The target is a transcriptional regulator from Sulfitobacter litoralis, annotated as the AbiEi antitoxin of a type IV toxin-antitoxin system, and the sequence here may be just one domain of it. The site is a patch of hydrophobic side chains on helices and loops, bordered by several arginines and a lysine.

Target sequence: MSKASKKSNTSVVDRLRVLGPVFSLQDMVSHFDITAEQASVYMNRWTQTSNIKKFGPGVAFNLLFHPDAEDKHMGLALTKVLRRPFLMVGGSSIYHSGWTTQVHRQMEIAVPIMRGKTSLPKLGSGVRLVARSLRDFNKLNAHLNPDASGGDHIPVVMPAYALADAYIAEKAGKGQGLLTPADEIDKDYLDDSEVENFRSALEDLGASEELIAEAIEEYEDCLDPDSEDSSPGFF

Starting design, a 78-residue minibinder: GLTEEQFRELRRRHPEDFQELDRRAKEINRESGDGEEGDDAFERLMREFFEKFKEWYEEEFGDASDVTFNEFLFHLLR

Modelled complex:
């Protein structure tokens, strides 16, 4: 009670107490009946005092009352900041599907980009956004891994499709480090050969016959647990 | 905005239209190949359907000015 003289601390505590683990400027406008400009000032102030951590444009983690929000609520954060569908792709899909033992901390997230020059927001927390046409996004979205999650219900593309998508992007000069090298895939973690699944994914995603042949030659040994004992992701 | 409950209701009321959307999407993939032309055709299809979807939304729920294409895609592709 006598500590009410610390008005700014009391105000921060009172305001953050009613916000969830992830919140937006719009949530603040609604809860506090303030303008977006005022909400932005509060968000900047709270970031500077480490009470929250900004994730992206107008979206933050409420660390004061939810110190584990980044670990537990990333899917909610992506939903609030992107306001469009998204999928885990690239090395993240490979790692979360159990094809590699190498720790993969970066999270690669595909989003659909419509015709025109729509820039992607810059996000924190090790998230990397990857643009795909709506058509390619729809193809990836038809092949989700039901046994994997990126945490907090983030959908994970089947690893054969994630590999095929990354391979095509890499060869088009647009890979941007999405492709898991063959020597990082451990065939001993595969129950069955994935070679035909990878081939089918490349076909579905529109790779030429020449590109498919190159991709299969590069990856067939690491995607086949019965291949000769030359360790694909081994030194 | 567009809620999941609202989306499900409109999908339930218009099953033949959503089936036709799926058929035409598959037709574009088959006919246009995987070039920029196919990407554009696919986007046009989805935007045209979204305009129809907004008309249904207005009939059932009122003003659709808050309903965005990305929200529609979010529910459609989940």
């Amino acid at each position: 009670m006598s500590k009410a003289s610390k008005k700014s601390n009391t105000s921060v505590v009172d305001r953050l107490r009613v916000l969830g683990p992830v919140f937006s400027l719009q949530d603040m406008v609604s809860h506090f009946d303030i303008t977006a400009e005022q909400a932005s000032v509060y968000m900047n102030r709270w970031t500077q005092t480490s009470n929250i951590k900004k994730f992206g444009p107008g979206v933050a983690f409420n660390l004061l009352f939810h110190p584990d929000a980044e670990d537990k609520h990333m899917g909610l954060a992506l939903t609030k900041v992107l306001r469009r569908p998204f999928l885990m792709v690239g090395g993240s899909s490979i790692y979360h599907s159990g094809w590699t033992t190498q720790v993969h901390r970066q999270m690669e997230i595909a989003v659909p980009i419509m015709r025109g020059k729509t820039s992607l927001p810059k996000l924190g927390s090790g998230v990397r956004l990857v643009a795909r046409s709506l058509r390619d996004f729809n193809k990836l979205n038809a092949h989700l891994n039901p046994d994997a999650s990126g945490g907090d219900h983030i959908p994970v593309v089947m690893p054969a499709y994630a590999l095929a998508d990354a391979y095509i992007a890499e060869k088009a000069g647009k890979g941007q480090g999405l492709l898991t090298p063959a020597d990082e895939i451990d065939k001993d973690y595969l129950d069955d050969s994935e070679v035909e699944n990878f081939r089918s994914a490349l076909e579905d995603l529109g790779a030429s016959e020449e590109l498919i042949a190159e991709a299969i030659e590069e990856y067939e040994d690491c995607l086949d647990p019965d291949s000769e004992d030359s360790s694909p992701g081994f030194f | 905005g567009l809620t999941e409950e609202q989306f499900r209701e409109l999908r339930r009321r218009h099953p033949e239209d959503f089936q036709e959307l799926d058929r035409r999407a598959k037709e574009i993939n088959r006919e246009s190949g995987d070039g920029e032309e196919g990407d554009d055709a696919f986007e046009r299809l989805m935007r045209e359907f979204f305009e129809k979807f907004k008309e249904w939304y207005e009939e059932e729920f009122g003003d659709a000015s808050d309903v965005t294409f990305n929200e529609f895609l979010f529910h459609l592709l989940r």

All structures and outcomes below are computed predictions, so real binding may behave differently.

At the start, the binder's helices 3 and 4 cover the target's Pro85, Met114, Leu134 and Phe137, while helix 2 and the following loop lie by its Arg135 and Lys139. Each step mutates the parent, meaning the best design so far. Residues numbered above 78 are the target's, and lower numbers are the binder's unless I say otherwise.

Step 1 changes Ile28 to Gln in helix 2 and Phe42 to Asp in helix 3. Ile28 only grazes the target's Arg135, whereas Phe42 rests against Leu134, Arg135 and Asn138. Predicted binding is sharply reduced, and the parent stays. The variant has no reliable placement on the target. The likelier cause is position 42, since burying a carboxylate in place of a phenyl ring means stripping away tightly held water, though the two mutations are not separated.

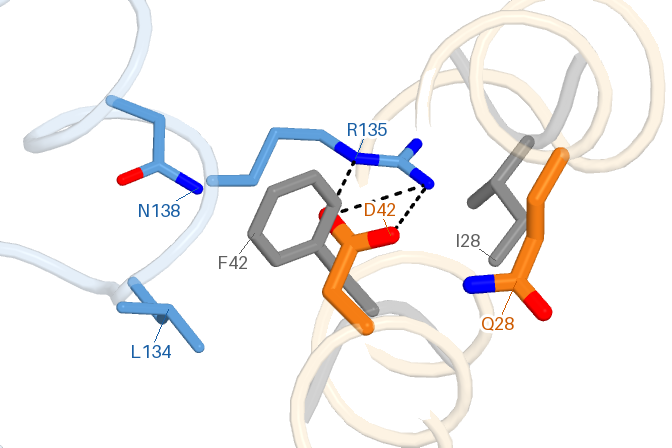
Phe42 to Asp and Ile28 to Gln, with old side chains in gray, new ones in orange, and the target's Leu134, Arg135 and Asn138 in blue. Each close-up shows one of several predicted models, with close polar atoms joined by dashes; some don't hold up in repeat predictions, and the text doesn't count them.

Step 2 makes Phe74 to Asp and Leu77 to Tyr in helix 4. Phe74 lies on the target's Thr79, Arg84 and Pro85, and Leu77 touches Pro85 and Phe137 while its backbone hydrogen-bonds to Asn141. The predicted effect is negative, so neither is kept. The binder docks differently, with Asp74 on the target's Pro57 and Tyr77 on the target's Asn44, Thr47 and Gln48. The original hydrophobic pair probably helps hold helix 4 over Pro85.

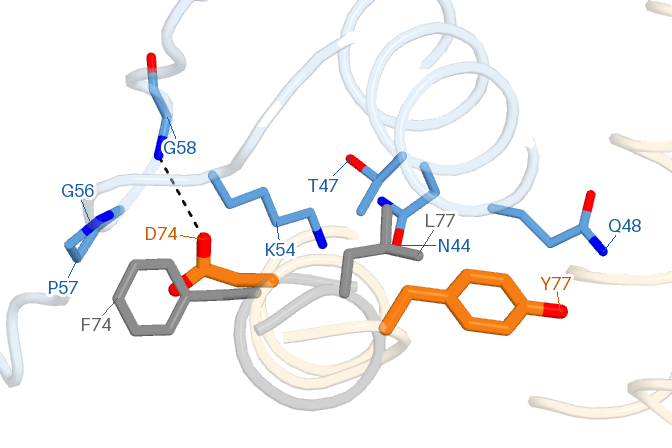
Leu77 to Tyr and Phe74 to Asp, with the old binder overlaid on the new pose, near the target's Asn44, Thr47, Gln48 and Pro57.

Step 3 pairs Asp34 to Val in the loop with Arg47 to Tyr in helix 3. Asp34 sits against the target's Gly206, and Arg47 just reaches Met114. Predicted binding is essentially unchanged, and the parent is retained. Val34 still meets Gly206, Tyr47 settles on Met114, and the binder's Glu36 gains a salt bridge to Arg115. Extra contacts evidently need not add up to a better design.

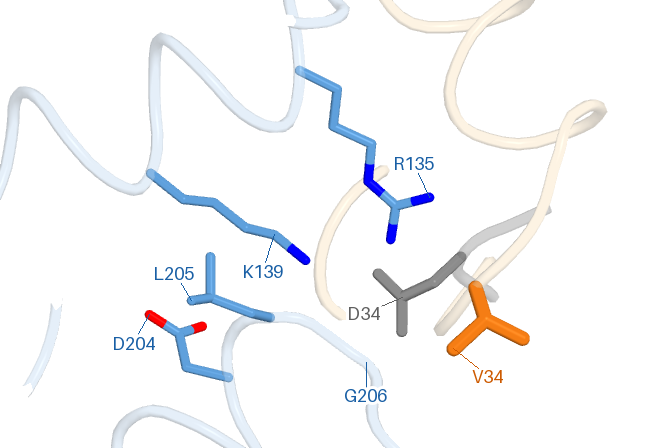
Asp34 to Val beside the target's Arg135, Lys139 and Gly206.

Step 4 is a single mutation, Leu77 to Met, at the helix 4 position touching the target's Pro85 and Phe137. Predicted binding is improved, and this becomes the parent. Methionine keeps both contacts and the backbone hydrogen bond to Asn141, and also reaches Leu134 and Asn138. Its longer, unbranched side chain seems to fill this hydrophobic patch more fully than leucine can.

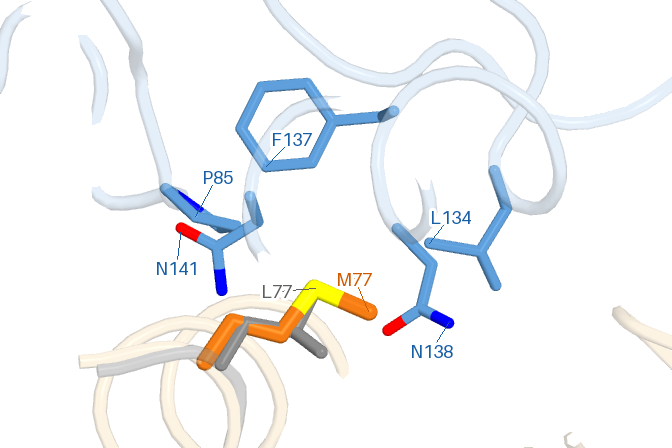
Leu77 to Met among the target's Pro85, Leu134, Phe137, Asn138 and Asn141.

In step 5, the mutations are Glu43 to Ile and Leu73 to Ser. From helix 3, Glu43 lies along the target's Met114 and hydrogen-bonds to the backbone of Arg115. From helix 4, Leu73 contacts Pro85 and Leu134. The predicted effect is strongly negative, and both are dropped. No dependable complex emerges. Isoleucine cannot make the side-chain hydrogen bond, and serine is too small and polar to replace leucine's packing, so either loss could be responsible.

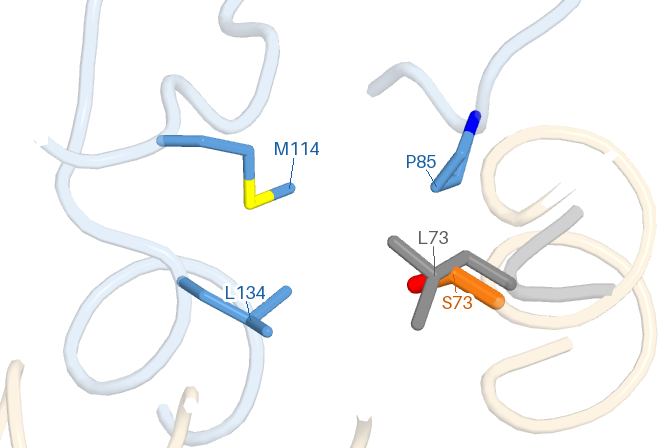
Leu73 to Ser, overlaid on the parent's pose, with the target's Pro85, Met114 and Leu134.

Step 6 alters four acids: Glu36 to Gln, Asp39 to Glu and Glu43 to Asp in helix 3, and Glu71 to Asn in helix 4. Glu36 and Glu71 brush the target's Arg115 and Arg83 respectively, Asp39 hydrogen-bonds to Ser133 near Asp136, and Glu43 holds the Arg115 backbone. Predicted binding is greatly reduced, leaving the parent in place. Again the docking is uncertain. These swaps look mild, but hydrogen bonds depend on reach, and Asp43 may be too short or Glu39 too long.

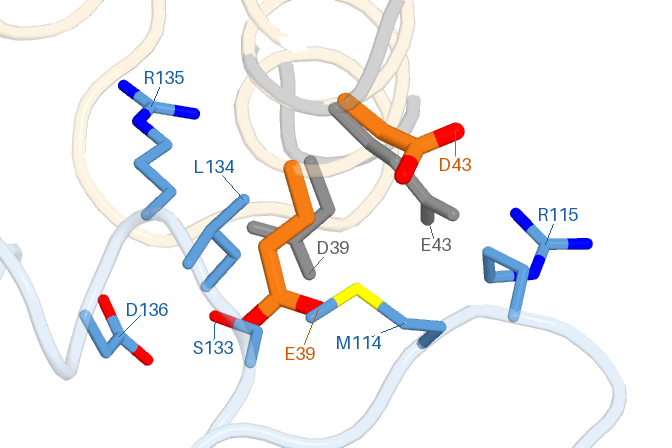
Asp39 to Glu and Glu43 to Asp, overlaid on the parent's pose, near the target's Met114, Arg115, Ser133 and Asp136.

Step 7 combines Glu36 to Gly with Glu43 to Asn, replacing a light touch on the target's Arg115 and the contacts with Met114 and the Arg115 backbone. The pair has a large negative predicted effect and is discarded. The binder finds no convincing position. Glycine may loosen helix 3, but the change shared with the previous two steps is the loss of Glu43, which makes it the leading suspect.

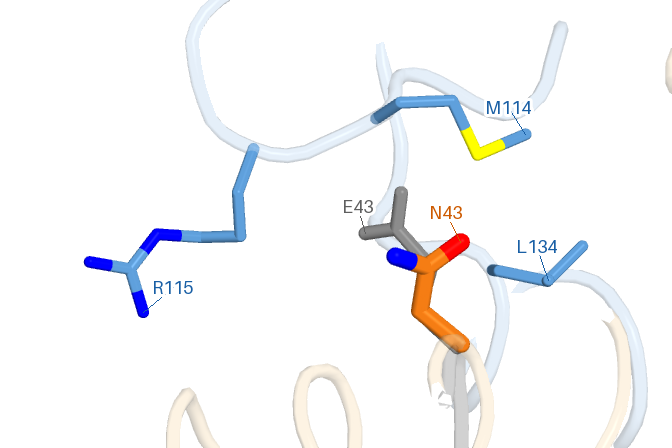
Glu43 to Asn, overlaid on the parent's pose, with the target's Met114, Arg115 and Leu134.

Step 8 brings Asp34 to Glu, Glu36 to Lys, Met46 to Leu and Met77 to Leu. In the parent, Asp34 skims the target's Arg135, Glu36 skims Arg115, Met46 in helix 3 rests on Leu134, and Met77 spans the hydrophobic patch. Predicted binding is reduced, so the parent stands. Glu34 gains salt bridges to Arg135 and Lys139, and Leu46 still meets Leu134. However, Lys36 puts a positive charge beside Arg115, and Leu77 gives up Leu134 and Asn138. Undoing step 4 probably explains part of the loss, and repulsion may add to it.

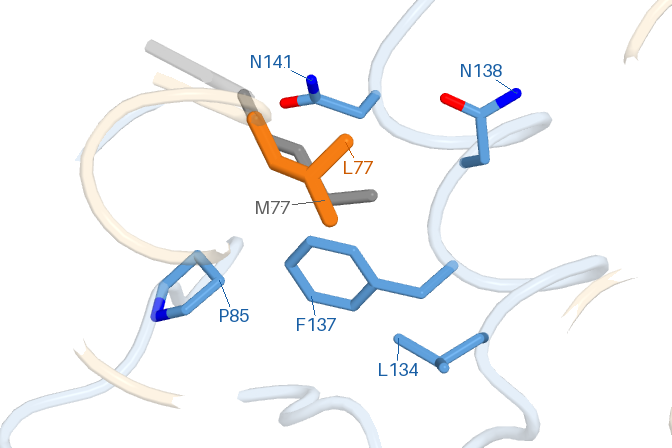
Met77 to Leu with the target's Pro85, Leu134, Phe137 and Asn138.

Step 9 makes Arg13 to Lys in helix 1 and His75 to Tyr in helix 4, where neither residue has a consistent target contact. The predicted effect is about neutral, and the mutations are not carried forward. The new side chains make no lasting contact either, which fits the result. A salt bridge appears between the binder's Glu71 and the target's Arg83 without evident benefit.

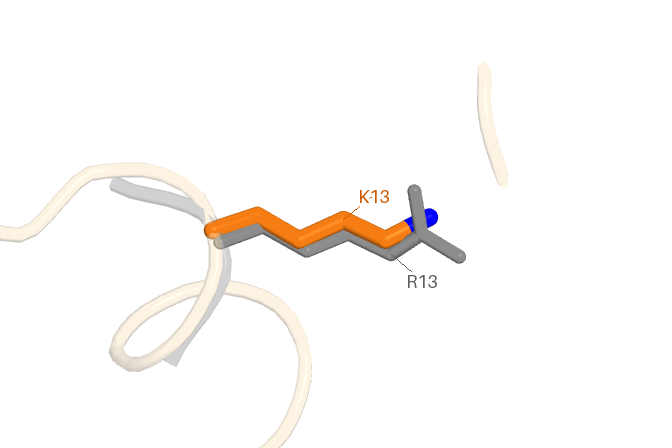
Arg13 to Lys, with no target residue near enough to draw.

Step 10 changes Asn29 to Asp in helix 2 and Gly33 to Pro in the loop. Asn29 hydrogen-bonds to the target's Arg135, which Gly33 hardly touches. The predicted effect is positive, and both join the parent. Asp29 forms salt bridges with Arg135 and Lys139, despite the target's Asp204 nearby. The backbones of Asp29, Ser32 and Pro33 hydrogen-bond to Arg135, and the bridge from Glu71 to Arg83 shows up again. Plausibly the acid complements this basic edge while proline steadies the loop around the arginine.

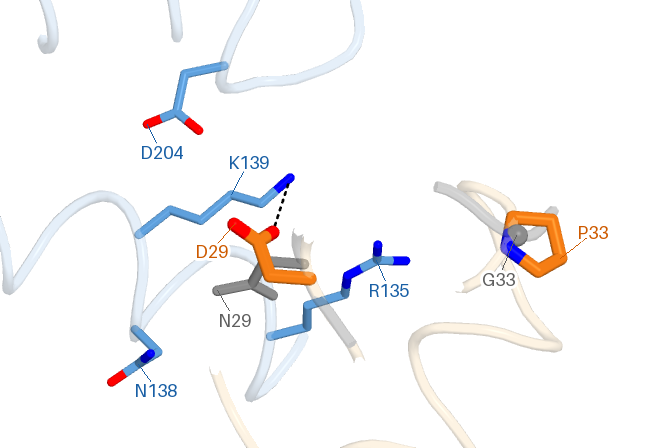
Asn29 to Asp and Gly33 to Pro by the target's Arg135, Lys139 and Asp204.

Step 11 takes Asp29 to Asn and Arg47 to Gln. Asp29 carries those salt bridges, while Arg47 has only a glancing contact with the target's Met114. With these two, predicted binding is reduced, and the parent is kept. Asn29 still hydrogen-bonds to Arg135 and touches Lys139, but the charge pairing is gone. Gln47 leans on Met114, Ile28 loses a backbone hydrogen bond to Arg135, and Met77 loses Asn138. Together with step 10, this suggests that the charge at position 29 matters.

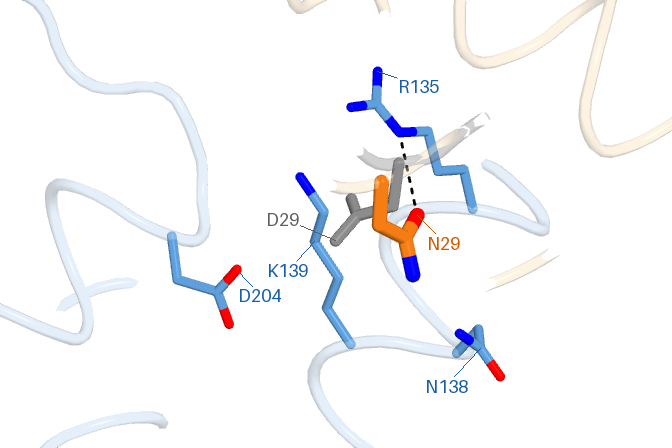
Asp29 to Asn near the target's Arg135, Asn138, Lys139 and Asp204.

Step 12 consists of Asp29 to Gly, Glu36 to Asp, Asp39 to Glu and Asp40 to Ala. Asp29 pairs with the target's Arg135 and Lys139, Glu36 has no regular partner, Asp39 bonds to Ser133, and Asp40 in helix 3 pairs with Arg115. The predicted effect is negative, and the set is dropped. Gly29 and Ala40 cannot form salt bridges, and Glu39 touches Ser133 without the hydrogen bond. Asp36 picks up a bridge to Arg115, apparently too little to compensate.

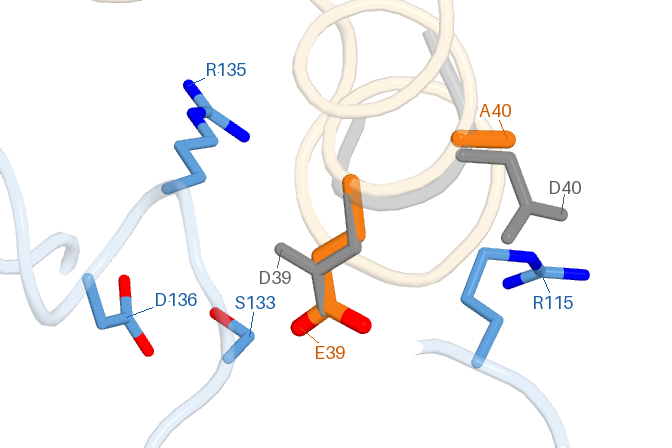
Asp39 to Glu and Asp40 to Ala with the target's Arg115, Ser133, Arg135 and Asp136.

Step 13 replaces two aromatics, Phe42 to Lys and Phe69 to Leu. Phe42 lies on the target's Leu134, Arg135 and Asn138, and Phe69 in helix 4 lies on Met114. Predicted binding is reduced by a wide margin, so both phenylalanines remain. Leu69 preserves its contact, but Lys42 loses Asn138, and the bridge from Asp29 to Lys139 disappears. I suspect mainly the lysine, which brings a positive charge up against a leucine and an arginine.

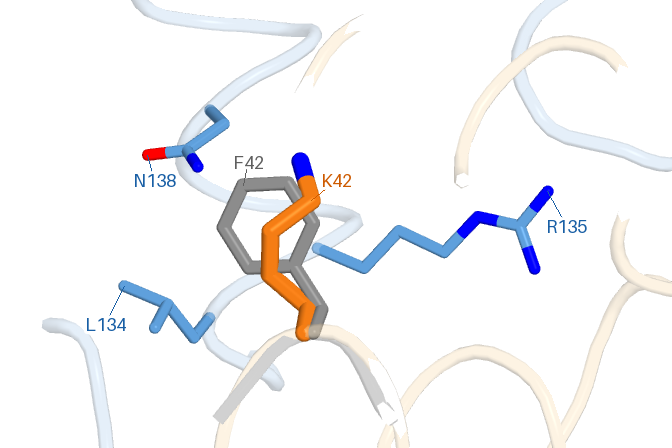
Phe42 to Lys against the target's Leu134, Arg135 and Asn138.

Step 14 introduces Pro33 to Ser, Asp34 to Tyr, Phe42 to Gln and Phe74 to Ile. Pro33 bonds to the target's Arg135 through its backbone, and Asp34 grazes Arg135, Lys139 and Gly206. Phe42 covers Leu134, Arg135 and Asn138, and Phe74 covers Thr79, Arg84 and Pro85. The predicted effect is heavily negative, and none is adopted. Ser33 keeps the backbone bond, and Tyr34 adds packing and a hydrogen bond to Lys139. But Gln42 loses Leu134 and Asn138, and Ile74 loses Thr79. Gains in the loop seem unable to offset weaker packing by the helices.

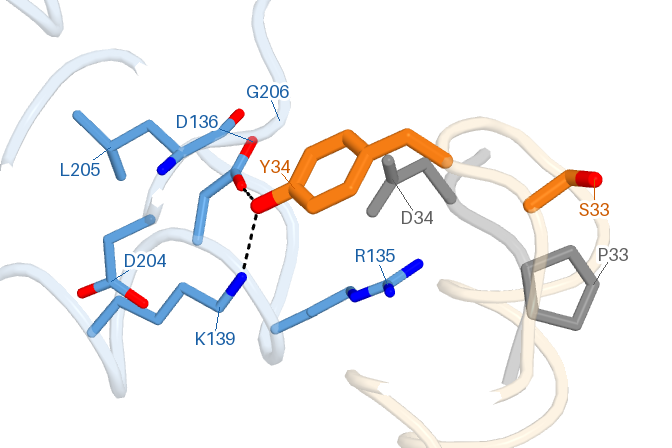
Asp34 to Tyr and Pro33 to Ser near the target's Arg135, Lys139, Leu205 and Gly206.

Step 15 makes Ser32 to Tyr in the loop, plus Met46 to Tyr, Arg47 to Gln and Glu48 to Asp in helix 3. The Ser32 backbone bonds to the target's Arg135, Met46 rests on Leu134, Arg47 brushes Met114, and Glu48 has no persistent contact. Predicted binding is improved, and all four pass into the parent. Each new residue has the same partners as the old one, and Ile28 even loses its backbone bond to Arg135, so the contacts do not explain the gain. Tyr46 may cover Leu134 better, but that is a guess.

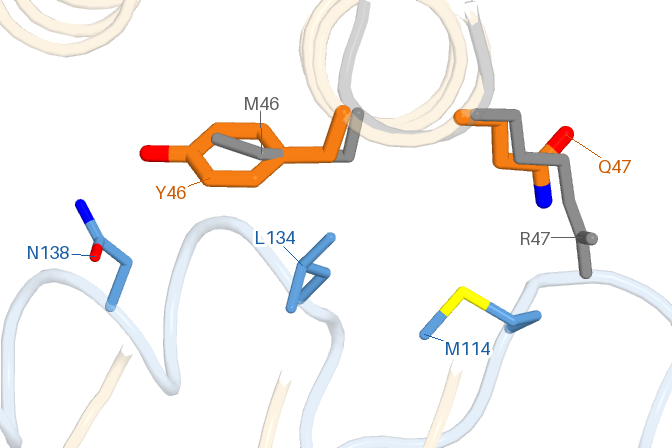
Met46 to Tyr and Arg47 to Gln with the target's Met114, Leu134 and Asn138.

Step 16 couples Asp34 to Pro with Glu71 to Phe. In this parent, Asp34 touches the target's Gly206 and pairs with Lys139, but also sits near the like-charged Asp136. Glu71 only just reaches Arg83. Here the predicted effect is positive, giving a new parent. Pro34 stays on Gly206 and sheds both the salt bridge and the repulsion. Phe71 lies against Arg83, and their backbones form a hydrogen bond. A stiffer loop, a ring packed on the arginine, or both could account for the gain.

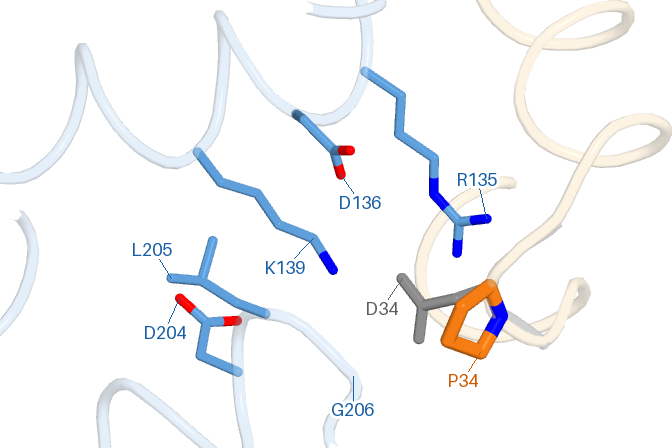
Asp34 to Pro beside the target's Asp136, Lys139 and Gly206.

Step 17 changes Glu36 to His and Glu43 to Pro. Glu36 now forms a salt bridge with the target's Arg115, and Glu43 still contacts Met114 and the Arg115 backbone. Predicted binding is severely reduced, and the parent is unaltered. As with every other replacement of Glu43, the binder cannot be placed with confidence. Besides removing the hydrogen-bonding carboxylate, proline probably distorts helix 3.

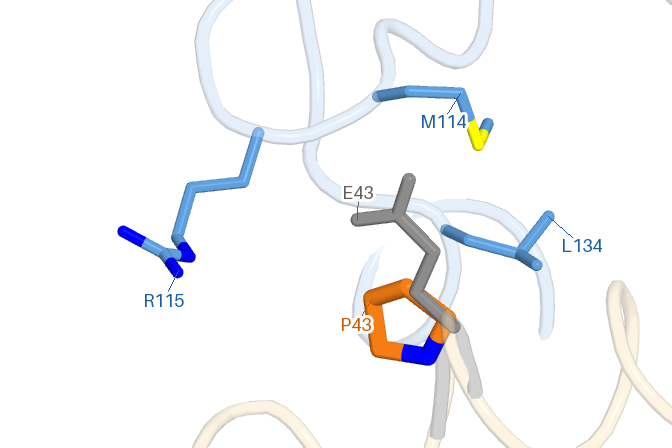
Glu43 to Pro, overlaid on the parent's pose, near the target's Met114, Arg115 and Leu134.

Step 18 makes Pro34 to Ser, Gly35 to Asn, Phe42 to Tyr and Leu73 to Tyr. In the loop, Pro34 meets the target's Gly206 and Gly35 skims Arg135. Phe42 sits on Leu134, Arg135 and Asn138, and Leu73 on Pro85 and Leu134. The predicted effect is strongly negative, and the variant is set aside. Tyr42, Tyr73 and the existing Tyr46 all hydrogen-bond to Asn138, and Tyr73 also reaches Pro112. Yet Tyr46 leaves Leu134, Asp40 stops packing against Arg115, and Ser34 makes only faint contacts. The added bulk and hydroxyls may crowd a region that already fits.

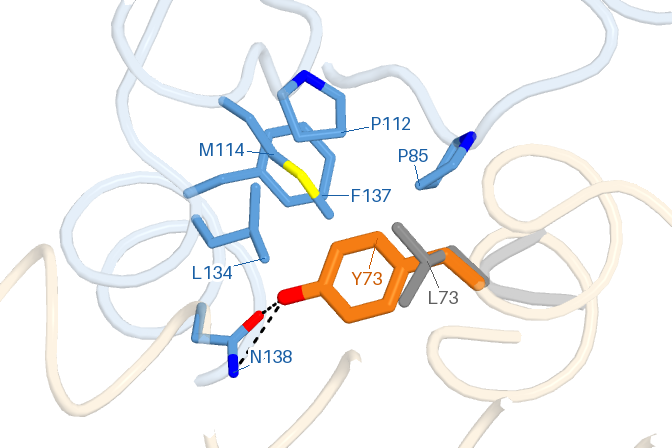
Leu73 to Tyr among the target's Pro85, Pro112, Leu134 and Asn138.

The best design overall is the one from step 16: GLTEEQFRELRRRHPEDFQELDRRAKEIDREYPPGEEGDDAFERLYQDFFEKFKEWYEEEFGDASDVTFNFFLFHLMR

It carries Asn29 to Asp, Ser32 to Tyr, Gly33 to Pro, Asp34 to Pro, Met46 to Tyr, Arg47 to Gln, Glu48 to Asp, Glu71 to Phe and Leu77 to Met. Its predicted binding is greatly improved over the start, and its interface is modelled with confidence.

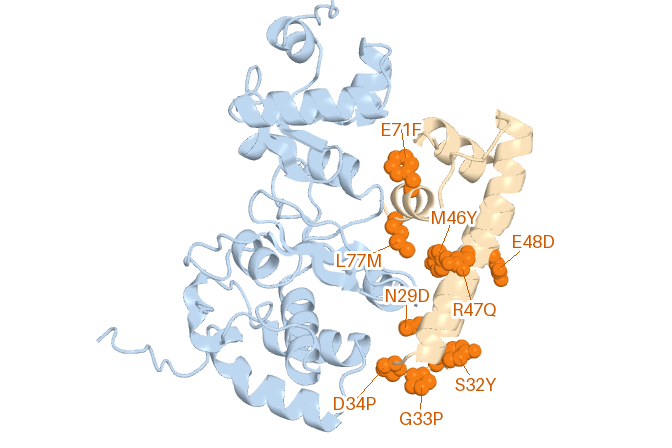
The final complex, with the target pale blue, the binder pale orange, and side chains that differ from the start as orange spheres.

For this target, the predictions favor a closely fitted hydrophobic center: the binder's Phe42 and Tyr46 on the target's Leu134, Phe69 on Met114, Leu73 and Phe74 around Pro85, and Met77 reaching from Pro85 to Asn138. Only the preference for methionine over leucine at 77 rests on a single mutation, and the rest is inferred from combinations.

Around that center they favor well-placed acids, especially Glu43 at the target's Arg115 backbone, along with Asp29 facing Arg135 and Lys139, Asp39 at Ser133, and Glu36 and Asp40 by Arg115. They also favor designs with prolines at 33 and 34, in a loop that offers its backbone to Arg135, and with phenylalanine at 71 against Arg83. They disfavor replacing Glu43, putting charged or polar groups at 42, 73 or 74, removing the charge at 29, and trading central packing for extra polar contacts.